# An antibody Fv against dynein light chain roadblock

The starting design was an antibody Fv modelled against a helical face and the neighbouring loops of dynein light chain roadblock, a small subunit of the eukaryotic dynein motor.

Target sequence: MSEVEATLQRINGHTGVLGTIIVNDEGEPVRATTVCNKDGTPVEDQVGTVKQYAELIPQLAQMARNMVRDLDPGNDLNFLRIRSLHHEIMVHSDPEFTLIVIQNPEATE

Starting design: VH: QVQLVQSGAEVKKPGASVKVSCKAFGYTFTRYNIHWVRQAPGQGLEWVGWILPLFDVTRYAQKFQGRVTMTRDTSISTAYMELSRLRSDDTAVYYCARDPANSFDRLDSWGQGTMVTVSS VL: DIQMTQSPSSVSASVGDRVTIACQASQYISDELNWYQQRPGKAPQLLIYKASRLHSGVPSRFSGSGSGTDFTLTINSLQPEDFATYYCQQSRFSPWTFGGGTKLEIK

A model of the two together, with the target as the first chain:
Amino acid sequence: MSEVEATLQRINGHTGVLGTIIVNDEGEPVRATTVCNKDGTPVEDQVGTVKQYAELIPQLAQMARNMVRDLDPGNDLNFLRIRSLHHEIMVHSDPEFTLIVIQNPEATE
Amino acid sequence: QVQLVQSGAEVKKPGASVKVSCKAFGYTFTRYNIHWVRQAPGQGLEWVGWILPLFDVTRYAQKFQGRVTMTRDTSISTAYMELSRLRSDDTAVYYCARDPANSFDRLDSWGQGTMVTVSS
Amino acid sequence: DIQMTQSPSSVSASVGDRVTIACQASQYISDELNWYQQRPGKAPQLLIYKASRLHSGVPSRFSGSGSGTDFTLTINSLQPEDFATYYCQQSRFSPWTFGGGTKLEIK
Repeated sequence: MSEVEATLQRINGHTGVLGTIIVNDEGEPVRATTVCNKDGTPVEDQVGTVKQYAELIPQLAQMARNMVRDLDPGNDLNFLRIRSLHHEIMVHSDPEFTLIVIQNPEATE
Repeated sequence: QVQLVQSGAEVKKPGASVKVSCKAFGYTFTRYNIHWVRQAPGQGLEWVGWILPLFDVTRYAQKFQGRVTMTRDTSISTAYMELSRLRSDDTAVYYCARDPANSFDRLDSWGQGTMVTVSS
Repeated sequence: DIQMTQSPSSVSASVGDRVTIACQASQYISDELNWYQQRPGKAPQLLIYKASRLHSGVPSRFSGSGSGTDFTLTINSLQPEDFATYYCQQSRFSPWTFGGGTKLEIK
């Protein structure tokens, strides 16, 4: 198991994590855990769900990065957190990859 | 193979508008931003703006704000740039170029250019 | 706006020569600097991105270096097809801005 896959499995093991996706700088999902519903069952369309996150989230994160730099030229985006009614999505980008963690917003530590 | 194909040359009078098209081939259109860059005869390159096709979001250089509109039709993988109230100093070759939307860092494929001539 | 200053504005060189082109940004841009080649009558083509990363299909005689405000494009062992105009361009801040260009001529 590569270091990347071990890290993914560790993140995905935390309470409330529903899925973890790594996307390369070309928009391809290169690693993903099984994405689950809140009840722990796998979502039915794994490929379609992963593809949708991989297309939407990294592009939104780059827009947010541009906004942070426009507001404060010496700054940069550290991570982006999106909370919707049913999910919390944490996004971390580095120069080569975007890490997407999908969480149940109602989960307790 | 990746290709961006632009509409043909245009000759316009001052005060008119021009709309240039840029059709994308060989890649997923919504995964790349489209930038527009112009080059006046014998001059260097000047950035006009970009459009993010997935979200239909645009940013224009301040000198073109209010005169330029960038749009796209994702169903035919085509971006457009419209420049209004043309002046003689808008005479240039207008290029479209793509930029990976996930990195926002480079223009890795360019259209062939569209000559726009503005003369009285 | 970030001003990008290229030097020299032109250079004459022979096939087989080594040429170095400089680009300076008016403020800090980290490594977010690209290099393009434009042959007469053609669209620009990407050579280098992120200061030093070679674009796919670009010959290894091209290299880029630099960070912060000072950047260099180096062409080792010039070939006939390398006689063109070269532009640097920063991608950190809107608007994206280009250097004034460096024309590389044979002789």

All structures and binding changes here were computed predictions, not measurements. Numbering runs sequentially along each chain, without an antibody scheme, and binder residues are marked heavy or light.

Heavy Leu52, Leu54, Phe55 and Val57 in CDR-H2 covered target Leu56, Gln59 and Met63, while CDR-H3 lay between that helix and the loop carrying target Asp25. Salt bridges bordered this area, joining heavy Arg31 to target Glu28, heavy Arg59 to target Asp70, light Glu32 to target Arg65 and Arg69, and light Arg53 to target Glu96. CDR-L3 reached target Arg69 and Pro73. Each mutant was made from, and compared with, the best design so far, called the parent.

## Heavy S103N

Heavy Ser103 in CDR-H3, which only grazed target Gln62 and Arg65, became asparagine. In this mutant, the predicted interaction with the target was weakened. The complex could not be modelled reliably, though the position may have had little room for a larger side chain.

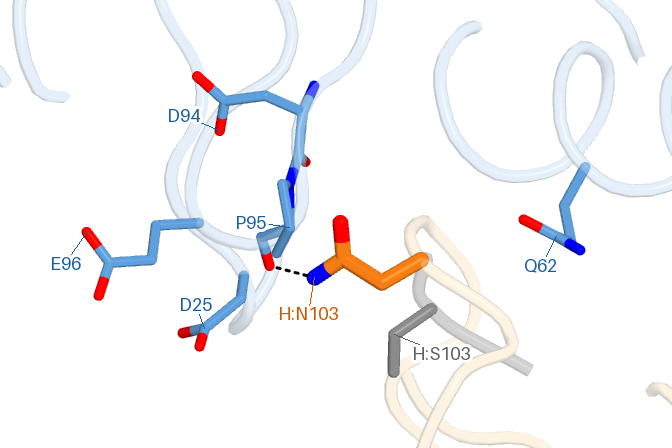
Heavy S103N near target Asp25, Gln62 and Pro95, with the old side chain in gray, the new one in orange and target residues in blue. Throughout, dashed lines are the polar contacts of just the one model drawn; the text goes by what most predictions agree on, which may be fewer bonds.

## Heavy R31Y

Tyrosine replaced heavy Arg31, the CDR-H1 residue paired with target Glu28. Modelled binding under R31Y was impaired. The new contacts were uncertain, but a rigid aromatic ring may have suited this acidic edge poorly.

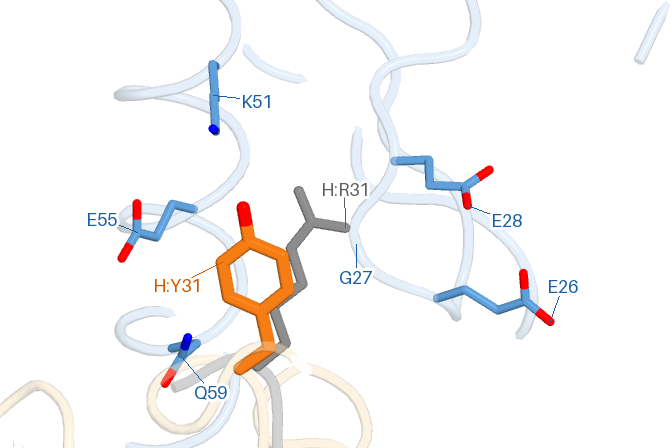
Heavy R31Y with target Glu26, Glu28 and Glu55.

## Heavy R31N/N102A

Heavy Arg31, the partner of target Glu28, became asparagine. Alanine replaced heavy Asn102 in CDR-H3, which lay against target Asp25 and Pro58 and made a backbone hydrogen bond to target Gln62. Under R31N/N102A, predicted affinity went down. No dependable structure emerged, and this mutant alone could not separate the two effects.

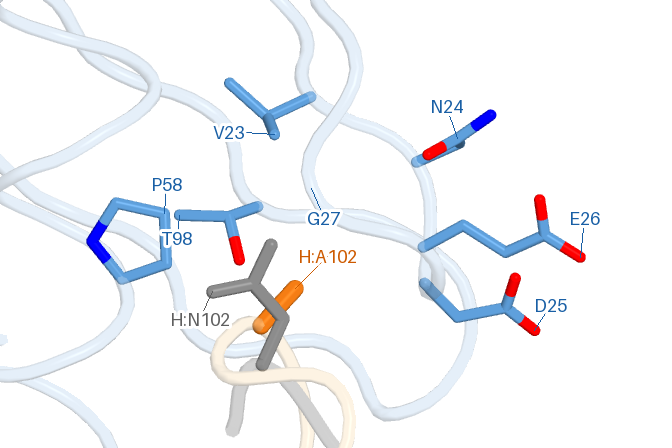
Heavy N102A with target Asn24, Asp25 and Pro58.

## Light F93L

Light Phe93 in CDR-L3, which rested on target Pro73, became leucine. In the F93L mutant, the computed interaction was strengthened, and it became the parent. Leucine touched both target Pro73 and Arg69, and a close approach between the positive charges of light Lys50 and target Arg65 disappeared. A smaller, branched hydrophobic side chain probably fitted better where the target helix gives way to a loop.

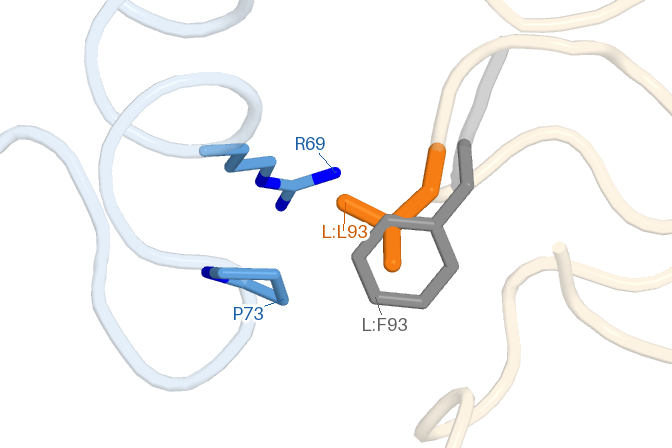
Light F93L with target Arg69 and Pro73.

## Light R92Y

Tyrosine replaced light Arg92 in CDR-L3, which lay along target Arg69 despite their shared charge and made a backbone hydrogen bond to it. Predicted binding was impaired. Tyrosine kept the packing but lost the hydrogen bond, while light Glu32 gained a salt bridge to target Arg65. The way arginine seated the loop apparently mattered more than relieving the repulsion.

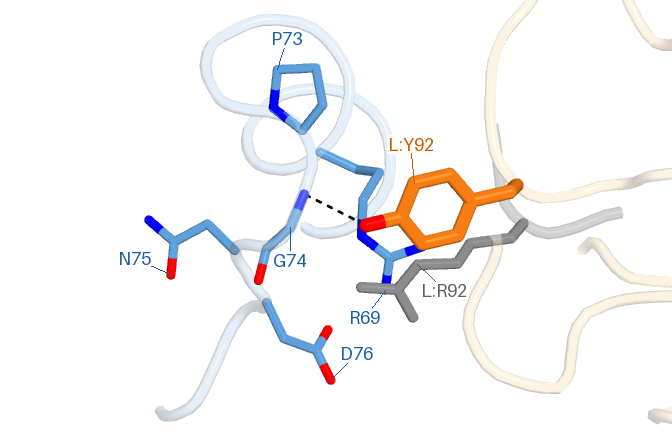
Light R92Y with target Arg69, Pro73 and Asp76.

## Light R92Q

The same light Arg92, with its packing and backbone bond to target Arg69, was changed to glutamine. Under R92Q, expected affinity went down sharply, and the Fv could not be placed with confidence. A shorter, neutral polar side chain seemed unable to stand in for arginine, perhaps for lack of reach or charge.

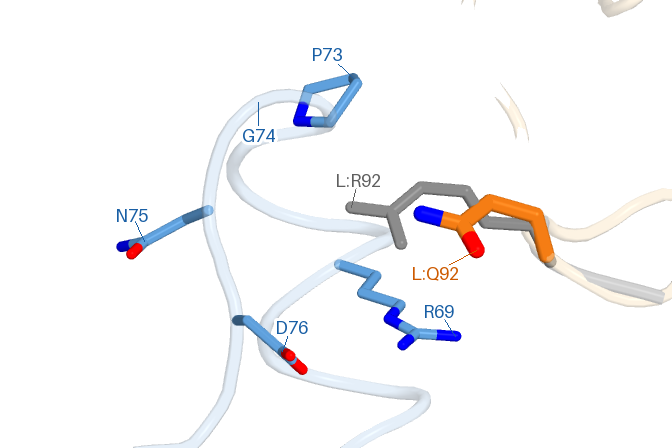
Light R92Q with target Arg69, Asn75 and Asp76.

## Light R53Q/L93Y

Light Arg53 in CDR-L2, salt-bridged to target Glu96, became glutamine, and light Leu93, against target Arg69 and Pro73, became tyrosine. In this mutant, the modelled interaction was greatly weakened. There were no trustworthy contacts to inspect. The loss of a charge pair, the return of a ring at light position 93, or both could have been responsible.

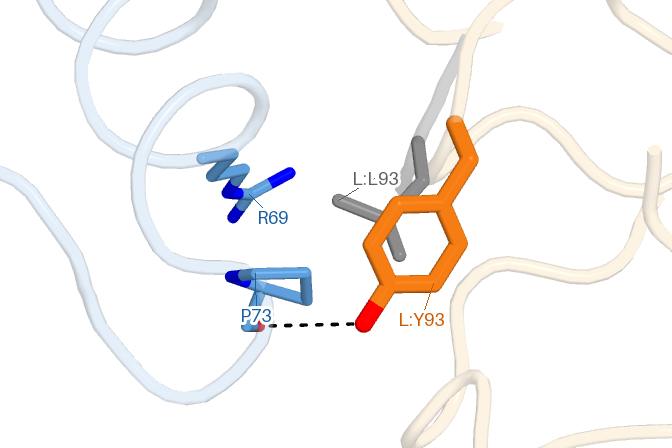
Light L93Y with target Arg69 and Pro73.

## Heavy N102P

Proline replaced heavy Asn102, whose backbone was hydrogen-bonded to target Gln62. Computed binding under N102P was severely impaired, and the arrangement of the complex was uncertain. Proline has no backbone amide hydrogen and restricts loop shape, so it may have disrupted that bond or the turn supporting it.

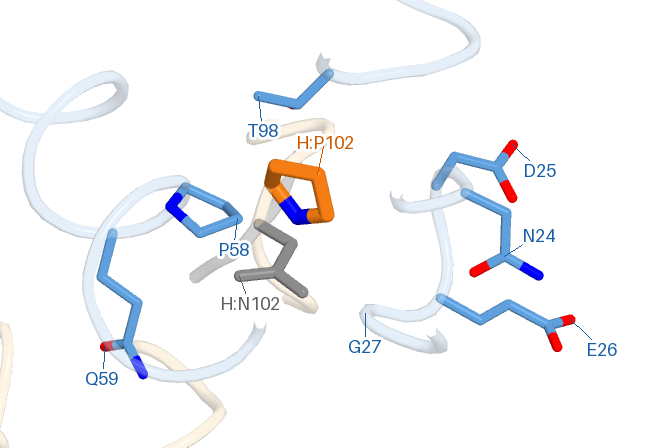
Heavy N102P with target Asp25, Pro58 and Gln59.

## Heavy A101Y

Heavy Ala101 in CDR-H3, which sat against target Gln59, became tyrosine. Predicted affinity fell steeply. No reliable binding geometry was found, but a large ring probably could not fit where a methyl group had met the helix.

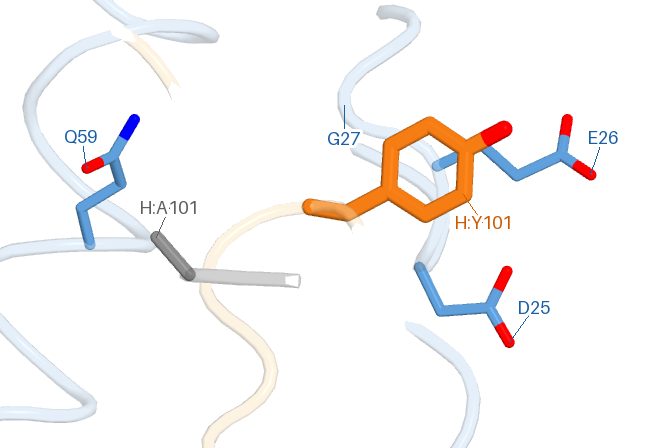
Heavy A101Y laid onto the parent's pose, with target Asp25, Glu26 and Gln59.

## Heavy R31Y

Tyrosine again replaced heavy Arg31, which in the light F93L parent formed salt bridges with target Glu28 and Glu55. In this mutant, the predicted interaction was weakened. The ring leaned on target Glu55, both bridges were gone, and light Arg53 also lost its bridge to target Glu96. That distant change suggested that accommodating the ring shifted the Fv.

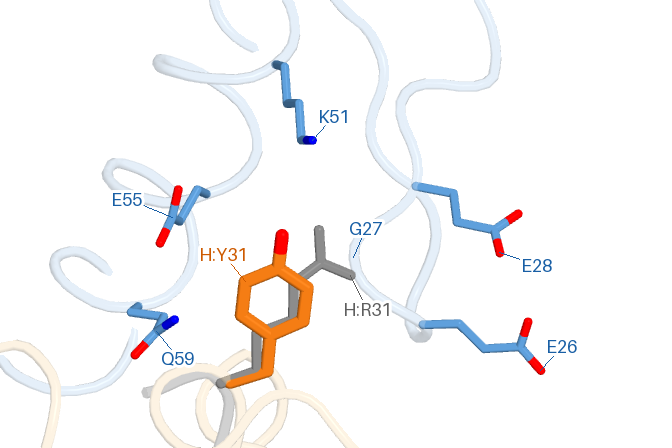
Heavy R31Y with target Glu28, Lys51 and Glu55.

## Heavy L52N

Heavy Leu52 in CDR-H2, which touched target Met63, became asparagine. Modelled binding under L52N was improved, and the mutation joined light F93L in the parent. Heavy Asn52 formed a hydrogen bond to target Gln59. Elsewhere, heavy Arg31 gained a hydrogen bond to the backbone of target Glu26, and light Glu32 a salt bridge to target Arg65. This part of the helix mixes polar and hydrophobic groups, and pairing with its glutamine was probably worth more than the leucine contact.

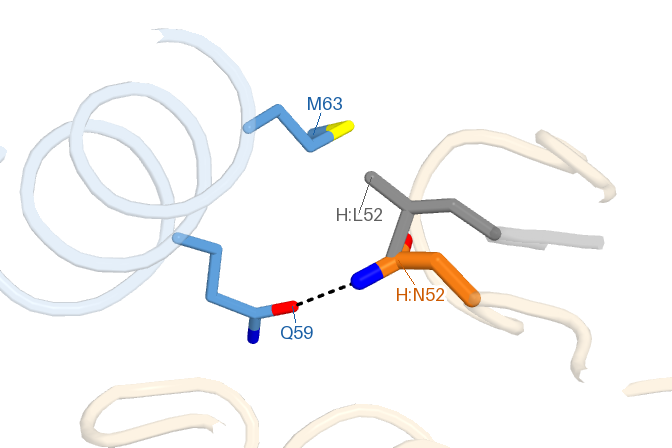
Heavy L52N with target Gln59 and Met63.

## Heavy V57W/N102A

Heavy Val57 in CDR-H2, against target Met63, became tryptophan. Alanine replaced heavy Asn102, which touched target Asp25 and Pro58, hydrogen-bonded to the backbone of target Asn24, and bonded through its own backbone to target Gln62. Under V57W/N102A, predicted affinity went up, and both mutations were carried forward.

Heavy Trp57 spanned target Leu60 and Met63, while heavy Ala102 kept only the backbone bond. Heavy Trp50 now met target Met63, and new hydrogen bonds joined heavy Thr30 to target Glu55 and heavy Ser103 to the backbone of target Asp25. Heavy Phe55 withdrew from target Gln59 and Met63, and heavy Arg31 lost its bond to target Glu26. Broader coverage of the hydrophobic patch, a resettled CDR-H3, or both may have helped, as neither mutation was tried alone.

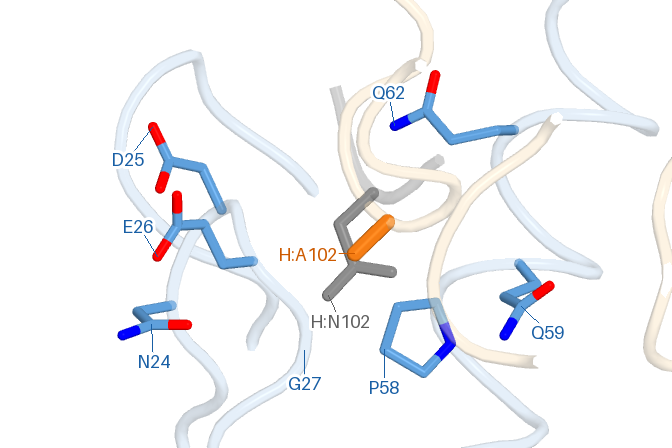
Heavy N102A with target Asn24, Asp25, Pro58 and Gln62.

## Heavy F104M

Methionine replaced heavy Phe104 in CDR-H3, which lay across target Gln62 and Asn66. In the F104M mutant, the computed interaction was roughly preserved, and the parent was kept. Methionine touched the same residues, suggesting that the site needed nonpolar bulk more than an aromatic ring.

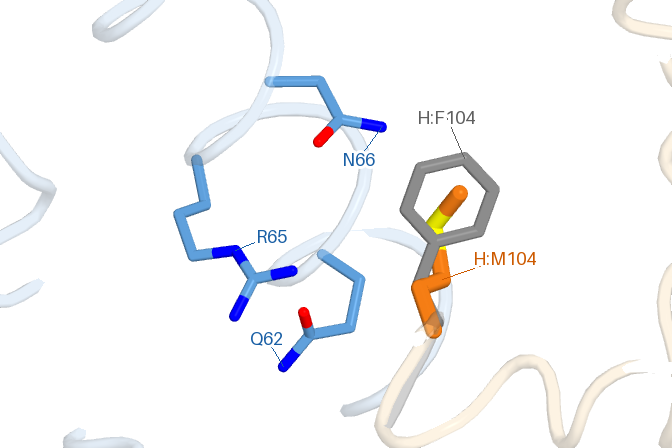
Heavy F104M with target Gln62, Arg65 and Asn66.

## Heavy F55R/light R92S

Heavy Phe55 in CDR-H2, resting on target Leu56, became arginine. Serine replaced light Arg92, which by now hydrogen-bonded to the backbone of target Pro73 and Asn75 as well as engaging target Arg69. Predicted binding was badly impaired, with no well-defined complex. Placing a charge against leucine could have been costly, as could shortening a side chain that reached the target loop, but their shares were unknown.

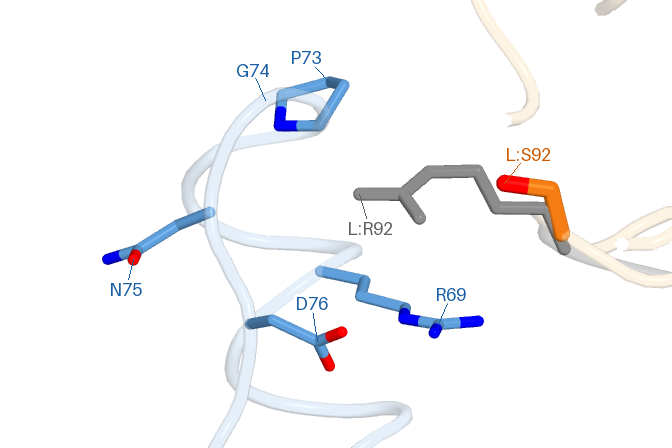
Light R92S laid onto the parent's pose, with target Arg69, Pro73 and Asn75.

## Heavy R31E/light R92S

Heavy Arg31, paired with target Glu28, became glutamate, while light Arg92, in contact with target Arg69, Pro73 and Asn75, again became serine. Expected affinity dropped greatly, and the modelled placement was unreliable. Glutamate would probably be repelled by the acidic target loop, although losing light Arg92 might have accounted for the drop by itself.

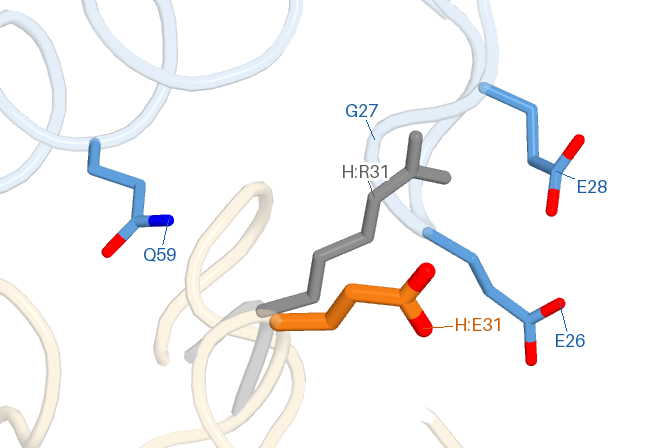
Heavy R31E laid onto the parent's pose, with target Glu26 and Glu28.

## Heavy S103T/F104M

Heavy Ser103, which touched target Asp25 and hydrogen-bonded to its backbone, became threonine. Heavy Phe104, against target Gln62 and Asn66, became methionine. In this mutant, the modelled interaction was weakened. Threonine stayed against target Asp25 without the hydrogen bond, and methionine reached only target Gln62, although an unfavorable approach of heavy Asp108 to target Glu26 disappeared. Since F104M alone had changed little, threonine's added methyl group was the likelier cause, alone or in combination.

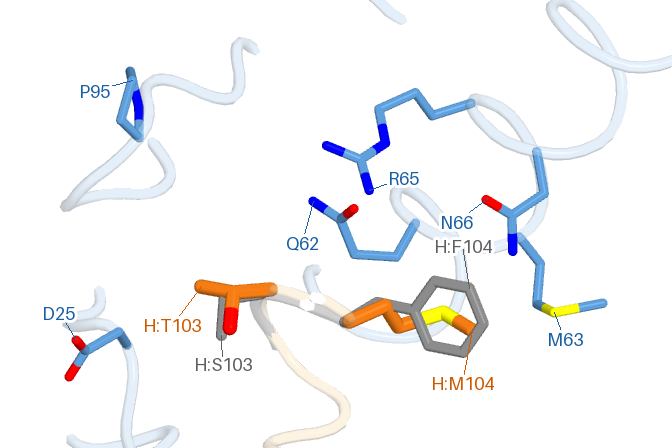
Heavy S103T/F104M with target Asp25, Gln62 and Asn66.

## Heavy F104S/light E32R

Serine replaced heavy Phe104, which covered target Gln62 and Asn66, and arginine replaced light Glu32, the CDR-L1 residue salt-bridged to target Arg69. Computed binding was impaired. Serine touched only target Gln62, and light Arg32 faced the like charge of target Arg69. Reduced packing and the reversed charge could each have contributed, and a new hydrogen bond from light Lys50 to the backbone of target Pro95 apparently did not compensate.

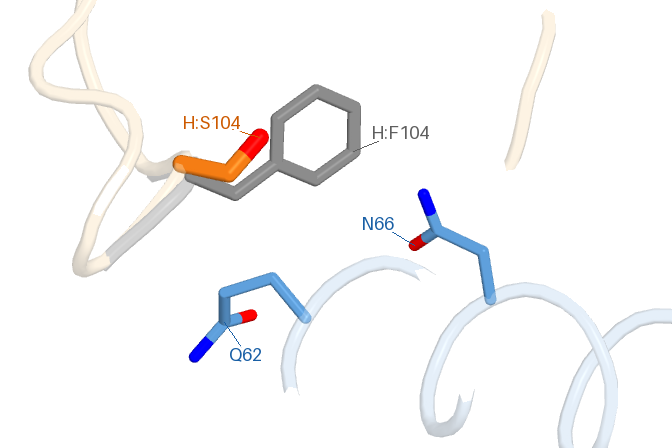
Heavy F104S with target Gln62 and Asn66.

## Heavy R31L

Heavy Arg31, still bridged to target Glu28, became leucine. Under R31L, predicted affinity held about steady, and the parent was retained. Leucine lay against target Glu55, while light Glu32 came near the like charge of target Asp76. The salt bridge therefore seemed dispensable in this parent, perhaps because aliphatic packing made up for it.

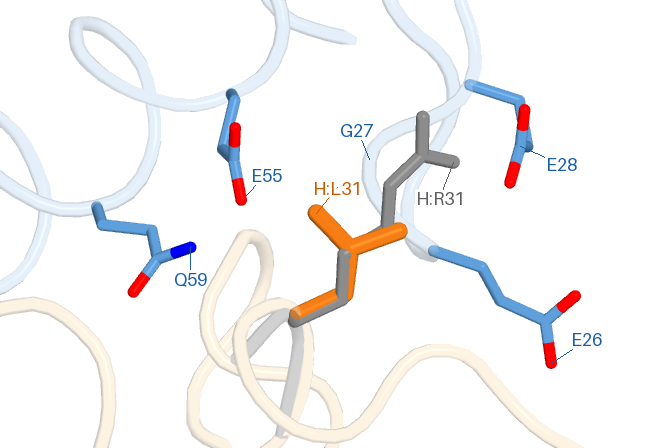
Heavy R31L with target Glu28, Glu55 and Gln59.

## The resulting design and the target's preferences

The best design carried heavy L52N/V57W/N102A and light F93L, and its predicted binding was far better than that of the start.

Final design: VH: QVQLVQSGAEVKKPGASVKVSCKAFGYTFTRYNIHWVRQAPGQGLEWVGWINPLFDWTRYAQKFQGRVTMTRDTSISTAYMELSRLRSDDTAVYYCARDPAASFDRLDSWGQGTMVTVSS VL: DIQMTQSPSSVSASVGDRVTIACQASQYISDELNWYQQRPGKAPQLLIYKASRLHSGVPSRFSGSGSGTDFTLTINSLQPEDFATYYCQQSRLSPWTFGGGTKLEIK

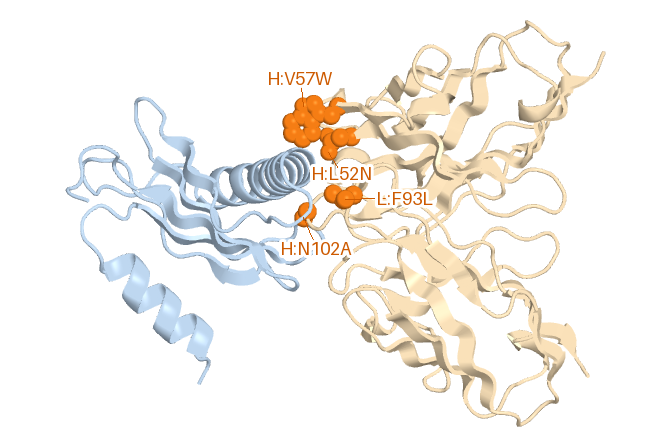
The whole final complex, with the target in pale blue, the binder in pale orange and the side chains of heavy L52N/V57W/N102A and light F93L as orange spheres.

The predictions favored aromatic coverage of target Leu56, Leu60 and Met63 by heavy Trp50, Phe55 and Trp57, with heavy Asn52 as a polar partner for target Gln59. In CDR-H3, they favored small residues at heavy positions 101 to 103, keeping hydrogen bonds to target Gln62 and Asp25, followed by a large nonpolar residue, phenylalanine or methionine, at heavy position 104. Around target Arg69 and Pro73, the preferred set was acidic light Glu32, long and basic light Arg92, and aliphatic light Leu93. Heavy Arg59 and Arg106 paired with target Asp70 and Asp25, though neither arginine was varied, and heavy position 31 accepted arginine or leucine.

The predictions argued against tyrosine at heavy positions 31 or 101, proline at heavy position 102, enlarging heavy Ser103, and replacing light Arg92, even though it sat beside a like charge. Charge reversals at heavy position 31 or light position 32 and arginine at heavy position 55 also looked unfavorable, but that evidence came only from double mutants.